# Redesigning a Helical Minibinder Against Peptidyl-tRNA Hydrolase

The target is peptidyl-tRNA hydrolase from *Aquisphaera giovannonii*; the sequence shown may be one domain of it.

Target sequence: MKMYILVRESVPLGFAVLASAHASLAAYLKFRDAPEVAEWLSGPFSKVVCRVSDEEFERARAVEDHVVLTESALGGQEVAMAFRPREEWPKSFKFLKLYR

Starting binder, 77 residues: MSEDFDKLSKEEQKKEFVSIAEDAGKKLGIKSEQDKKDLKIAAKQAFDIYMQMMGGDSSMLSDFLNKFLSFLFSFFS

The two are predicted to dock like this:
């Protein structure tokens, strides 16, 4: 079971790290009452940070139960997206490029 | 505080990072057990995310912690 965190590839590393941490917290707090989150916390607590194209970011928006983070320092751009932890993911997520 | 990380193993760095965040939460007056749990989870997440994205390089960890604490304060007050 994993939490996916997607960062728009154009976002500089310094902003990307903070945005990923912030998006992760926002998703946890939003979805913490879900049974899957309790299961996620009791296991290896896995998270996957991916660097995504604009197209990949927009396609991922259709996946349920997520938060989107905007960054005012980048003109209010949507910079990161984090998803409720779950076992089942669209096949397209398995092809996303890992952030390092 | 930043030099403390440079002298620690990665396992010790994670424990110290989380400990500093928990101490900051106490100074903010966080008292509920749920908020303490949430803060600890957030800190563990932030450390793991940093290490993945920075390829295990701790040189910027102190700067990241300070920025992380700043947005925690805006969130938990």

Every structure, contact and change in binding described here came from a structure prediction model; none was measured in a laboratory.

## Step 1: I41->E + M54->Q + K67->R

I41 and M54 sat on the binder's second helix, K67 on its third. I41 packed against the target's Y28, L41 and F45, M54 against its L13 and V17, and K67 lay along its L18. The swaps put an acid at 41, a polar amide at 54 and a different basic side chain at 67.

The triple variant was expected to be a much weaker binder, and the parent sequence stayed as it was. The model no longer settled on a trustworthy placement for the binder, so there were no new contacts to read. A likely reason is that E41 brought a charge, and Q54 a polar group, to places where the target offers mostly greasy surface. The three effects cannot be separated.

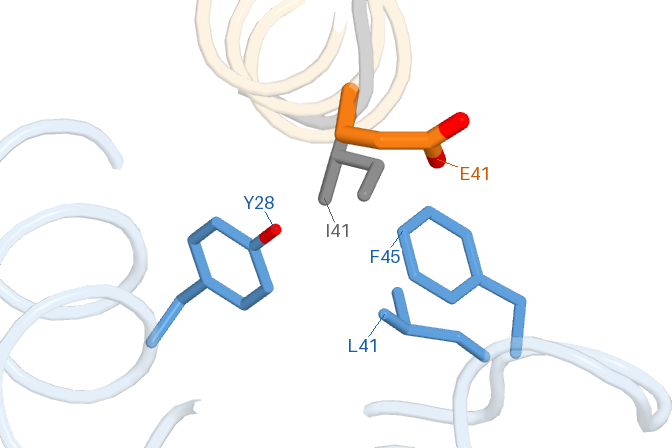
I41->E near the target's Y28, L41 and F45, with the old side chain in gray, the new one in orange and the target's residues in blue. Throughout, dashed lines are the polar contacts of just the one model drawn; some don't hold up in repeat predictions, and the text doesn't count them.

## Step 2: D38->N + Q45->I + M54->F

All three positions lay on the second helix. D38 hydrogen-bonded to the target's Y28 and formed a salt bridge with its R32. Q45 hydrogen-bonded to the target's S24 and K47 while packing on W40, F45 and K47. M54 again covered L13 and V17.

Computed binding stayed about level, and the parent was kept. N38 held the hydrogen bond to Y28 but lost the salt bridge, as expected for a side chain without charge. I45 gave up both hydrogen bonds yet still packed on W40 and F45, and F54 kept both of M54's contacts. Gains and losses may have cancelled, though the combination cannot show which swap did what.

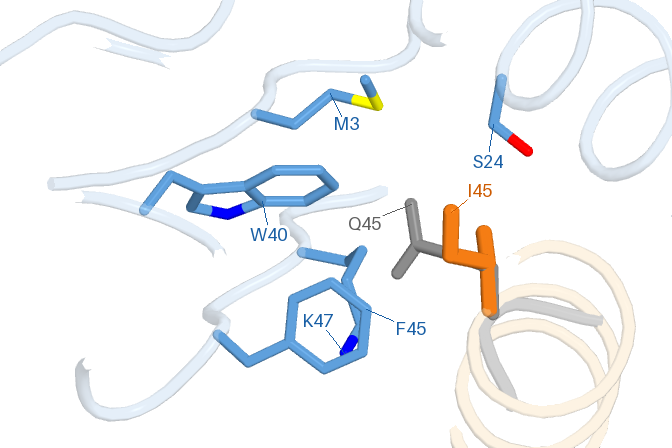
Q45->I near the target's M3, S24, W40, F45 and K47.

## Step 3: E3->K + I41->V + M53->Q

E3, in the loop at the start of the binder, touched nothing on the target. I41 made the contacts described in Step 1. M53, on the second helix, was among the most buried side chains, packing on the target's A16, V17, S20, V49 and Y99.

This variant was predicted to impair binding, so the parent sequence stood. K3 remained clear of the target, and V41 kept all three of I41's contacts. Q53 gained a hydrogen bond to S20 but no longer packed on A16. The probable weak point was the polar amide in a largely nonpolar pocket, which one hydrogen bond may not repay.

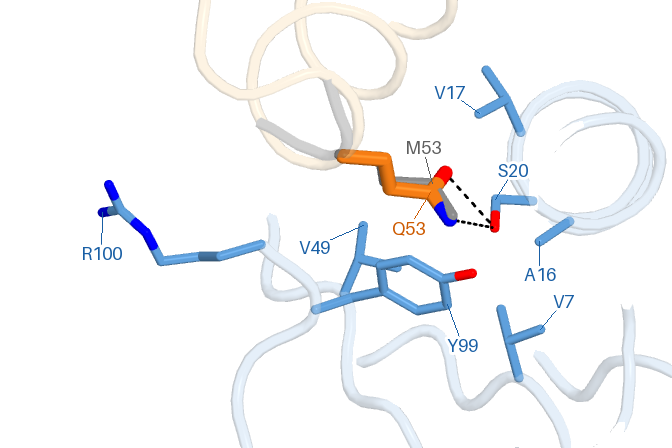
M53->Q near the target's V7, A16, V17, S20, V49, Y99 and R100.

## Step 4: A46->R + I49->E

These two positions were neighbors on the second helix. A46 only brushed the target's A21, while I49 packed on I5, S20 and V49. Both swaps introduced charge, one positive and one negative.

Computed binding went down by a large margin, and the parent was retained. The binder also moved to a different pose. There, R46 reached the target's L18, H22 and L69, hydrogen-bonded to H22 and to the backbone of T70, and paired with E71. E49 hydrogen-bonded to S72 but lay near E71, which carries the same charge. The old site probably could not take a long, charged R46 and a charged E49 in place of two small or greasy side chains.

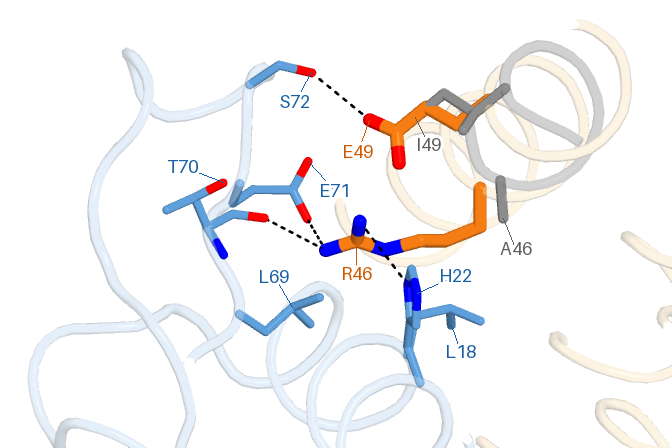
A46->R and I49->E near the target's L18, H22, L69, T70, E71 and S72, with the old binder laid onto the new pose.

## Step 5: I41->L + F64->L

I41 kept its place against Y28, L41 and F45. F64, on the third helix, packed on the target's V17, L18 and A21. Both swaps kept the side chains nonpolar.

Even so, the pair was expected to be a far weaker binder, and the parent did not change. L41 touched the same three residues as I41. L64 still reached V17 and L18 but lost A21, and F71 elsewhere on the third helix lost L18. Leucine is smaller than phenylalanine and has no ring, so the third helix may have packed less fully. That loss looks modest beside the size of the predicted drop, and the contacts do not fully explain it.

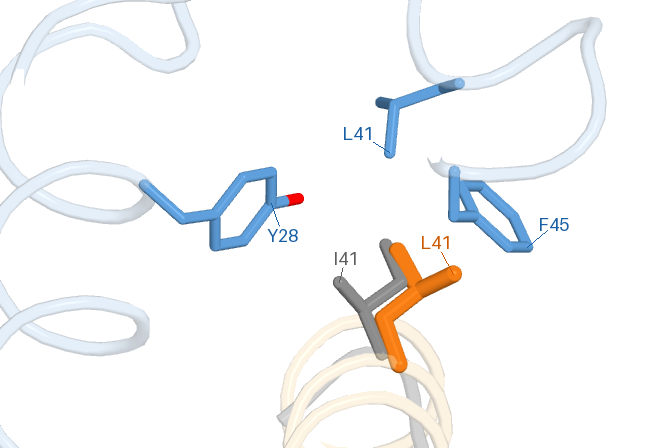
I41->L near the target's Y28, L41 and F45.

## Step 6: D6->S + I41->V + Q45->L

D6, in the opening loop, had no contact with the target. I41 packed on Y28, L41 and F45. Q45 combined hydrogen bonds to S24 and K47 with packing on W40, F45 and K47. The swap at 45 traded that polar group for a greasy one.

This time the variant was predicted to improve binding, and it became the new parent sequence, carrying S6, V41 and L45. V41 preserved I41's contacts. L45 lost the hydrogen bonds but packed on S24, W40, F45 and K47. A nonpolar side chain probably suits the surface around W40 and F45, although the three swaps were not tested apart.

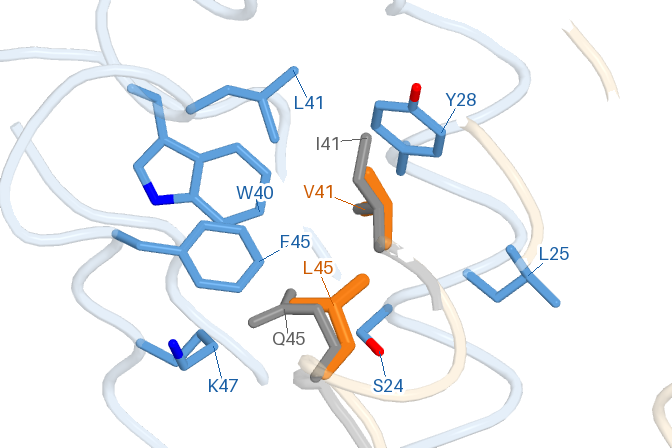
I41->V and Q45->L near the target's S24, L25, Y28, W40, L41, F45 and K47.

## Step 7: V41->M + L45->Q + K67->L

Here position 45 returned to its original glutamine, position 41 took a longer nonpolar side chain, and K67, which only grazed the target's L18, became leucine. In the parent, V41 packed on Y28, L41 and F45, and L45 on S24, W40, F45 and K47.

Computed binding fell steeply, and the parent was kept. The model offered no reliable placement. Q45 had been acceptable beside I41 in the starting design, so it is unlikely to be the sole cause. The longer M41 may have fitted poorly, but the contacts cannot settle the matter.

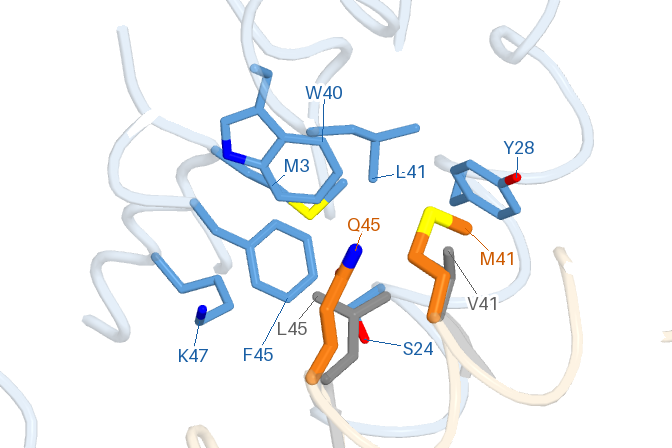
V41->M and L45->Q near the target's M3, S24, Y28, W40, L41, F45 and K47, with the variant laid onto the earlier design's pose.

## Step 8: D48->S + I49->R + M53->S

All three residues faced the target from the second helix. D48 formed a salt bridge with K47, I49 packed on S20 and V49, and M53 filled its pocket among A16, V17, S20, V49 and Y99.

The variant was predicted to impair binding severely, and the parent sequence remained. Once more, no dependable pose emerged. The swaps removed a charge pair, set a positive charge on a greasy patch and shrank a large nonpolar side chain. Each could plausibly hurt, and their shares are unknown.

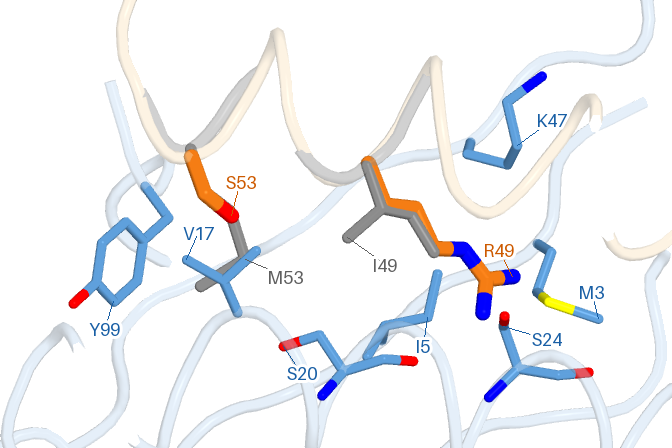
I49->R and M53->S near the target's M3, I5, V17, S20, S24, K47 and Y99, with the variant laid onto the earlier design's pose.

## Step 9: I49->L + F71->Y + F75->Y

I49 packed on S20 and V49. On the third helix, F71 lay against the target's H22 and L25, and F75 against H22, L25 and L29. The two tyrosine swaps kept the aromatic ring and added a hydroxyl.

Computed binding was nearly unchanged, so the parent stayed. L49 packed on I5, S20 and K47 instead of V49, while Q52 lost its contacts with V49. Y71 hydrogen-bonded to E71 of the target, and Y75 to H22. Keeping the nonpolar bulk at 49 and the rings at 71 and 75 probably preserved most of the packing.

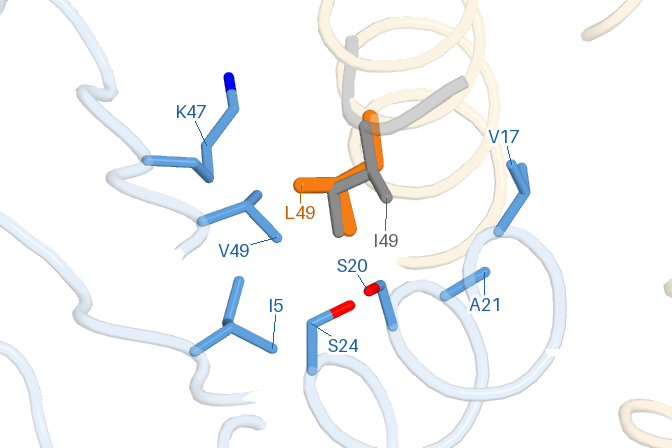
I49->L near the target's I5, V17, S20, A21, S24, K47 and V49.

## Step 10: E3->K + D23->N

Neither position met the target: E3 was in the opening loop and D23 on the first helix. Together the swaps made the binder less negative by three charges.

The pair was expected to bind about as well as the parent, which was retained. K3 and N23 made no contacts either, in keeping with the flat result.

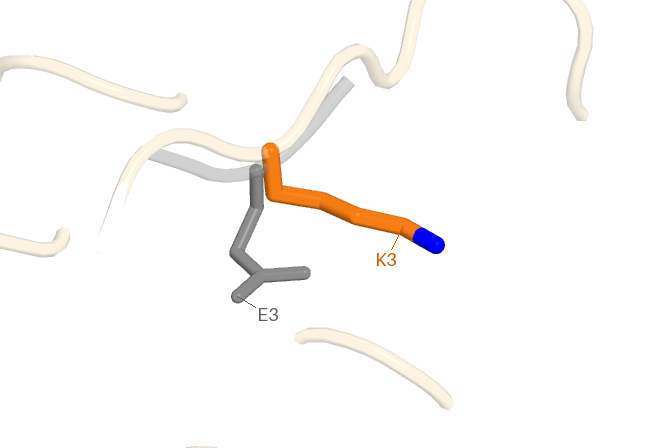
E3->K, with no target residue close enough to be drawn.

## Step 11: E22->Q + D35->K

E22 lay on the first helix and D35 on the second, both away from the target. These swaps also shifted the binder's charge by three units in the positive direction.

Computed binding went up, and Q22 and K35 joined the parent sequence. Neither new side chain touched the target, so the contacts offer no explanation. Net charge alone is a poor one, since the same shift in Step 10 had changed little.

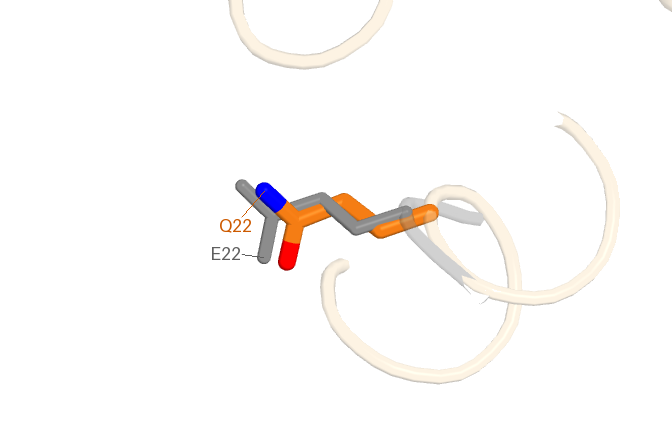
E22->Q, with no target residue close enough to be drawn.

## Step 12: G55->K + K67->S + S70->D

G55, in the loop after the second helix, skimmed the target's R100. K67 grazed G14 and L18, and S70 on the third helix touched nothing.

The variant was predicted to be a weaker binder, leaving the parent in place. K55 packed against R100, S67 touched L18, and D70 stayed free of the target. Placing lysine beside arginine sets two positive charges close together, a possible cost, though the other swaps may have contributed.

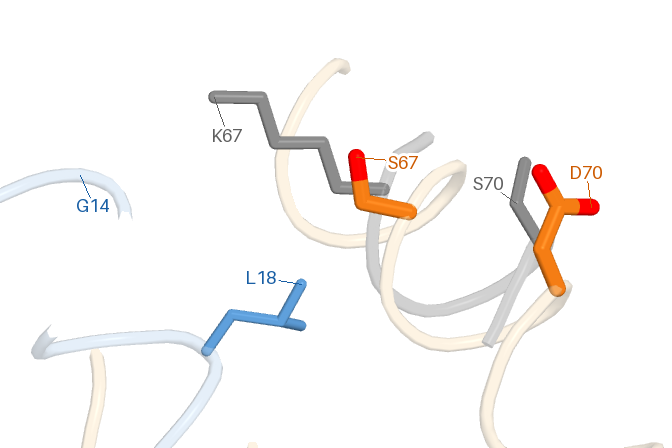
K67->S and S70->D near the target's G14 and L18.

## Step 13: M53->G + G55->K

M53 still filled the pocket formed by A16, V17, S20, V49 and Y99, and G55 still skimmed R100. One swap removed a whole side chain; the other added a long, charged one.

Binding was predicted to suffer, and the parent was kept. G53 retained only a hydrogen bond from its own backbone to R100, and K55 sat close to R100's like charge. Losing the methionine's nonpolar bulk is the likelier main cost, but the pair does not prove it.

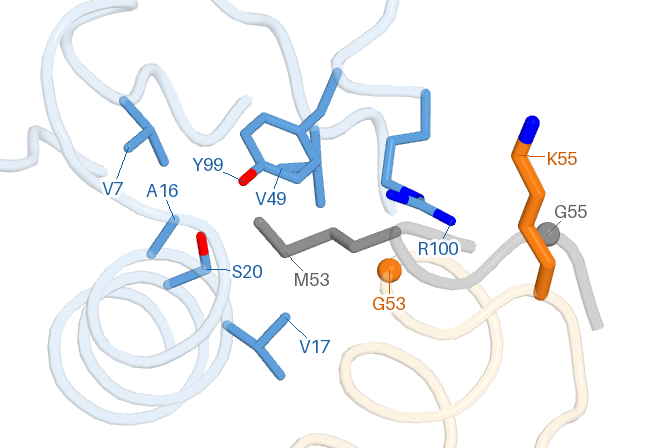
M53->G and G55->K near the target's V7, A16, V17, S20, V49, Y99 and R100.

## Step 14: I49->T + K67->N

I49 packed on S20 and V49, and K67 grazed G14 and L18. Threonine is smaller than isoleucine and carries a hydroxyl.

This variant was expected to be a weaker binder, and the parent held. T49 kept V49 but lost S20, while N67 packed on L18. The smaller, more polar side chain at 49 probably covered the greasy surface less well.

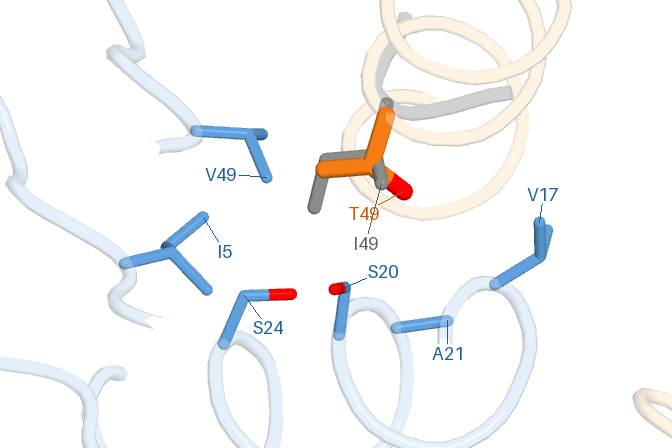
I49->T near the target's I5, V17, S20, A21, S24 and V49.

## Step 15: D23->N + E33->K + M53->G

D23 on the first helix and E33 on the second had no target contact. M53 was the only one of the three at the interface, in the same pocket as before.

Computed binding dropped sharply, so the parent was unchanged. G53 merely brushed L13, V17, Y99 and R100, and nearby Q52 lost its hydrogen bond to the backbone of V49. The emptied pocket is the most plausible cause.

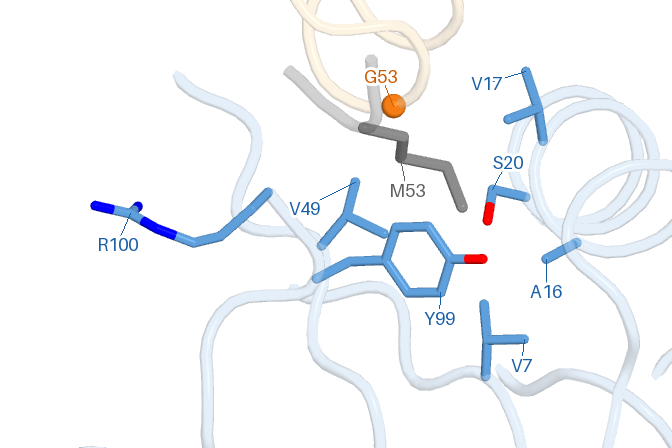
M53->G near the target's V7, A16, V17, S20, V49, Y99 and R100.

## Step 16: V41->S + I49->F

V41 packed on Y28 and L41, and I49 on S20 and V49. The first swap made a nonpolar position small and polar; the second replaced a branched side chain with a bulky ring.

The pair was predicted to impair binding greatly, and the parent remained. The model found no pose it could support. S41 gave up nonpolar surface, and F49 may have been too large, but either could have been responsible.

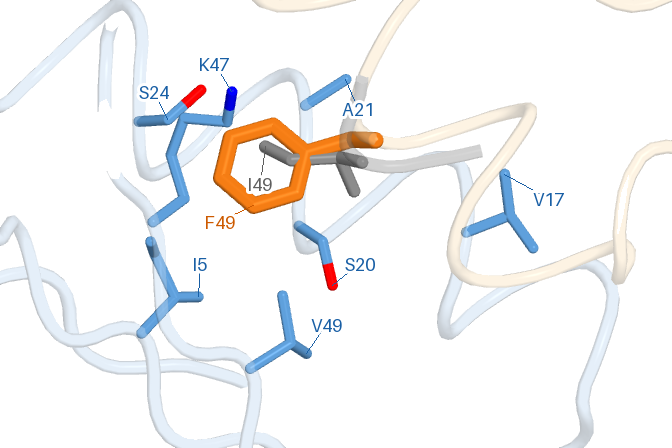
I49->F near the target's I5, V17, S20, A21, S24, K47 and V49.

## Step 17: E33->K + M53->G + S62->D

E33 on the second helix and S62 on the third were clear of the target, while M53 occupied its usual pocket.

The variant was expected to be a much weaker binder, and the parent was retained. K33 and D62 stayed clear, G53 only grazed L13, V17 and Y99, and Q52 again lost the backbone of V49. As in Step 15, the missing methionine is the probable reason.

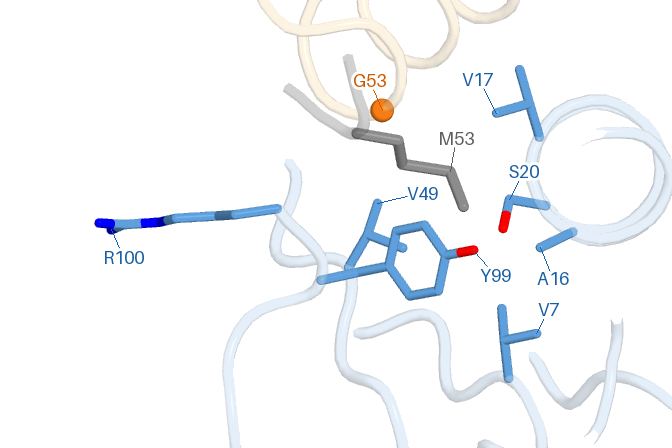
M53->G near the target's V7, A16, V17, S20, V49, Y99 and R100.

## Step 18: F75->Y + F76->H

These neighbors sat near the end of the third helix. F75 packed on the target's L25 and L29, and F76 on L25.

Computed binding went down, and the parent sequence stood. Y75 packed on H22 and L29, but H76 touched nothing. Both aromatic contacts with L25 were gone. Histidine is more polar than phenylalanine, which may explain the loss at 76.

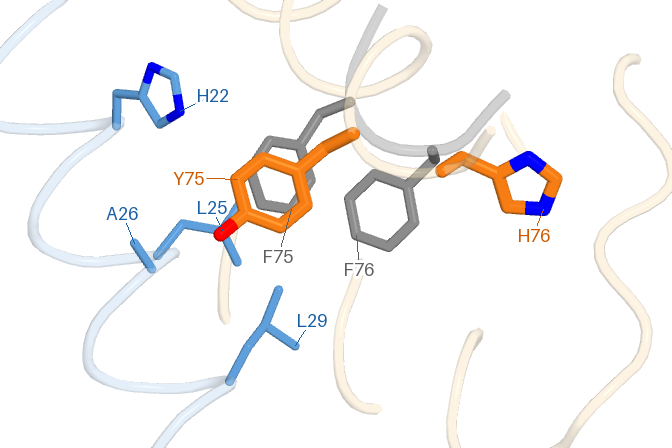
F75->Y and F76->H near the target's H22, L25, A26 and L29.

## The final design

The best design was therefore the parent from Step 11, carrying S6, Q22, K35, V41 and L45. It was predicted to bind better than the starting sequence.

Final binder sequence: MSEDFSKLSKEEQKKEFVSIAQDAGKKLGIKSEQKKKDLKVAAKLAFDIYMQMMGGDSSMLSDFLNKFLSFLFSFFS

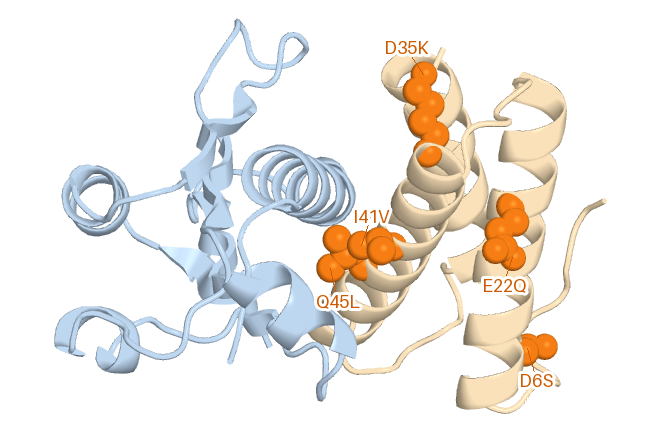
The whole final complex, with the target in pale blue, the binder in pale orange and the side chains that differ from the start as orange spheres.

## What this target wants from a binder

The predictions favor a second helix that presents nonpolar side chains to the target. Position 53 wants methionine's bulk: glutamine, serine and glycine all accompanied losses. Position 49 favors isoleucine or leucine, while threonine, phenylalanine and charged residues came with weaker predictions. Position 41 accepted isoleucine or valine, and leucine suited 45 in the best design. Because most swaps came in groups, these preferences are well supported only where several variants agree, as at 53.

On the third helix, aromatic residues at 64, 71, 75 and 76 cover V17, L18, H22, L25 and L29 of the target. Tyrosine seemed tolerable at 71 and 75. At the edges, D38 and D48 pair with the target's R32 and K47, but neither was tested alone.

The main things to avoid are charge in the greasy center, lost bulk at 53 and, more tentatively, a lysine at 55 near R100. Surface positions away from the target can still matter, as Step 11 suggests, for reasons its contacts do not reveal.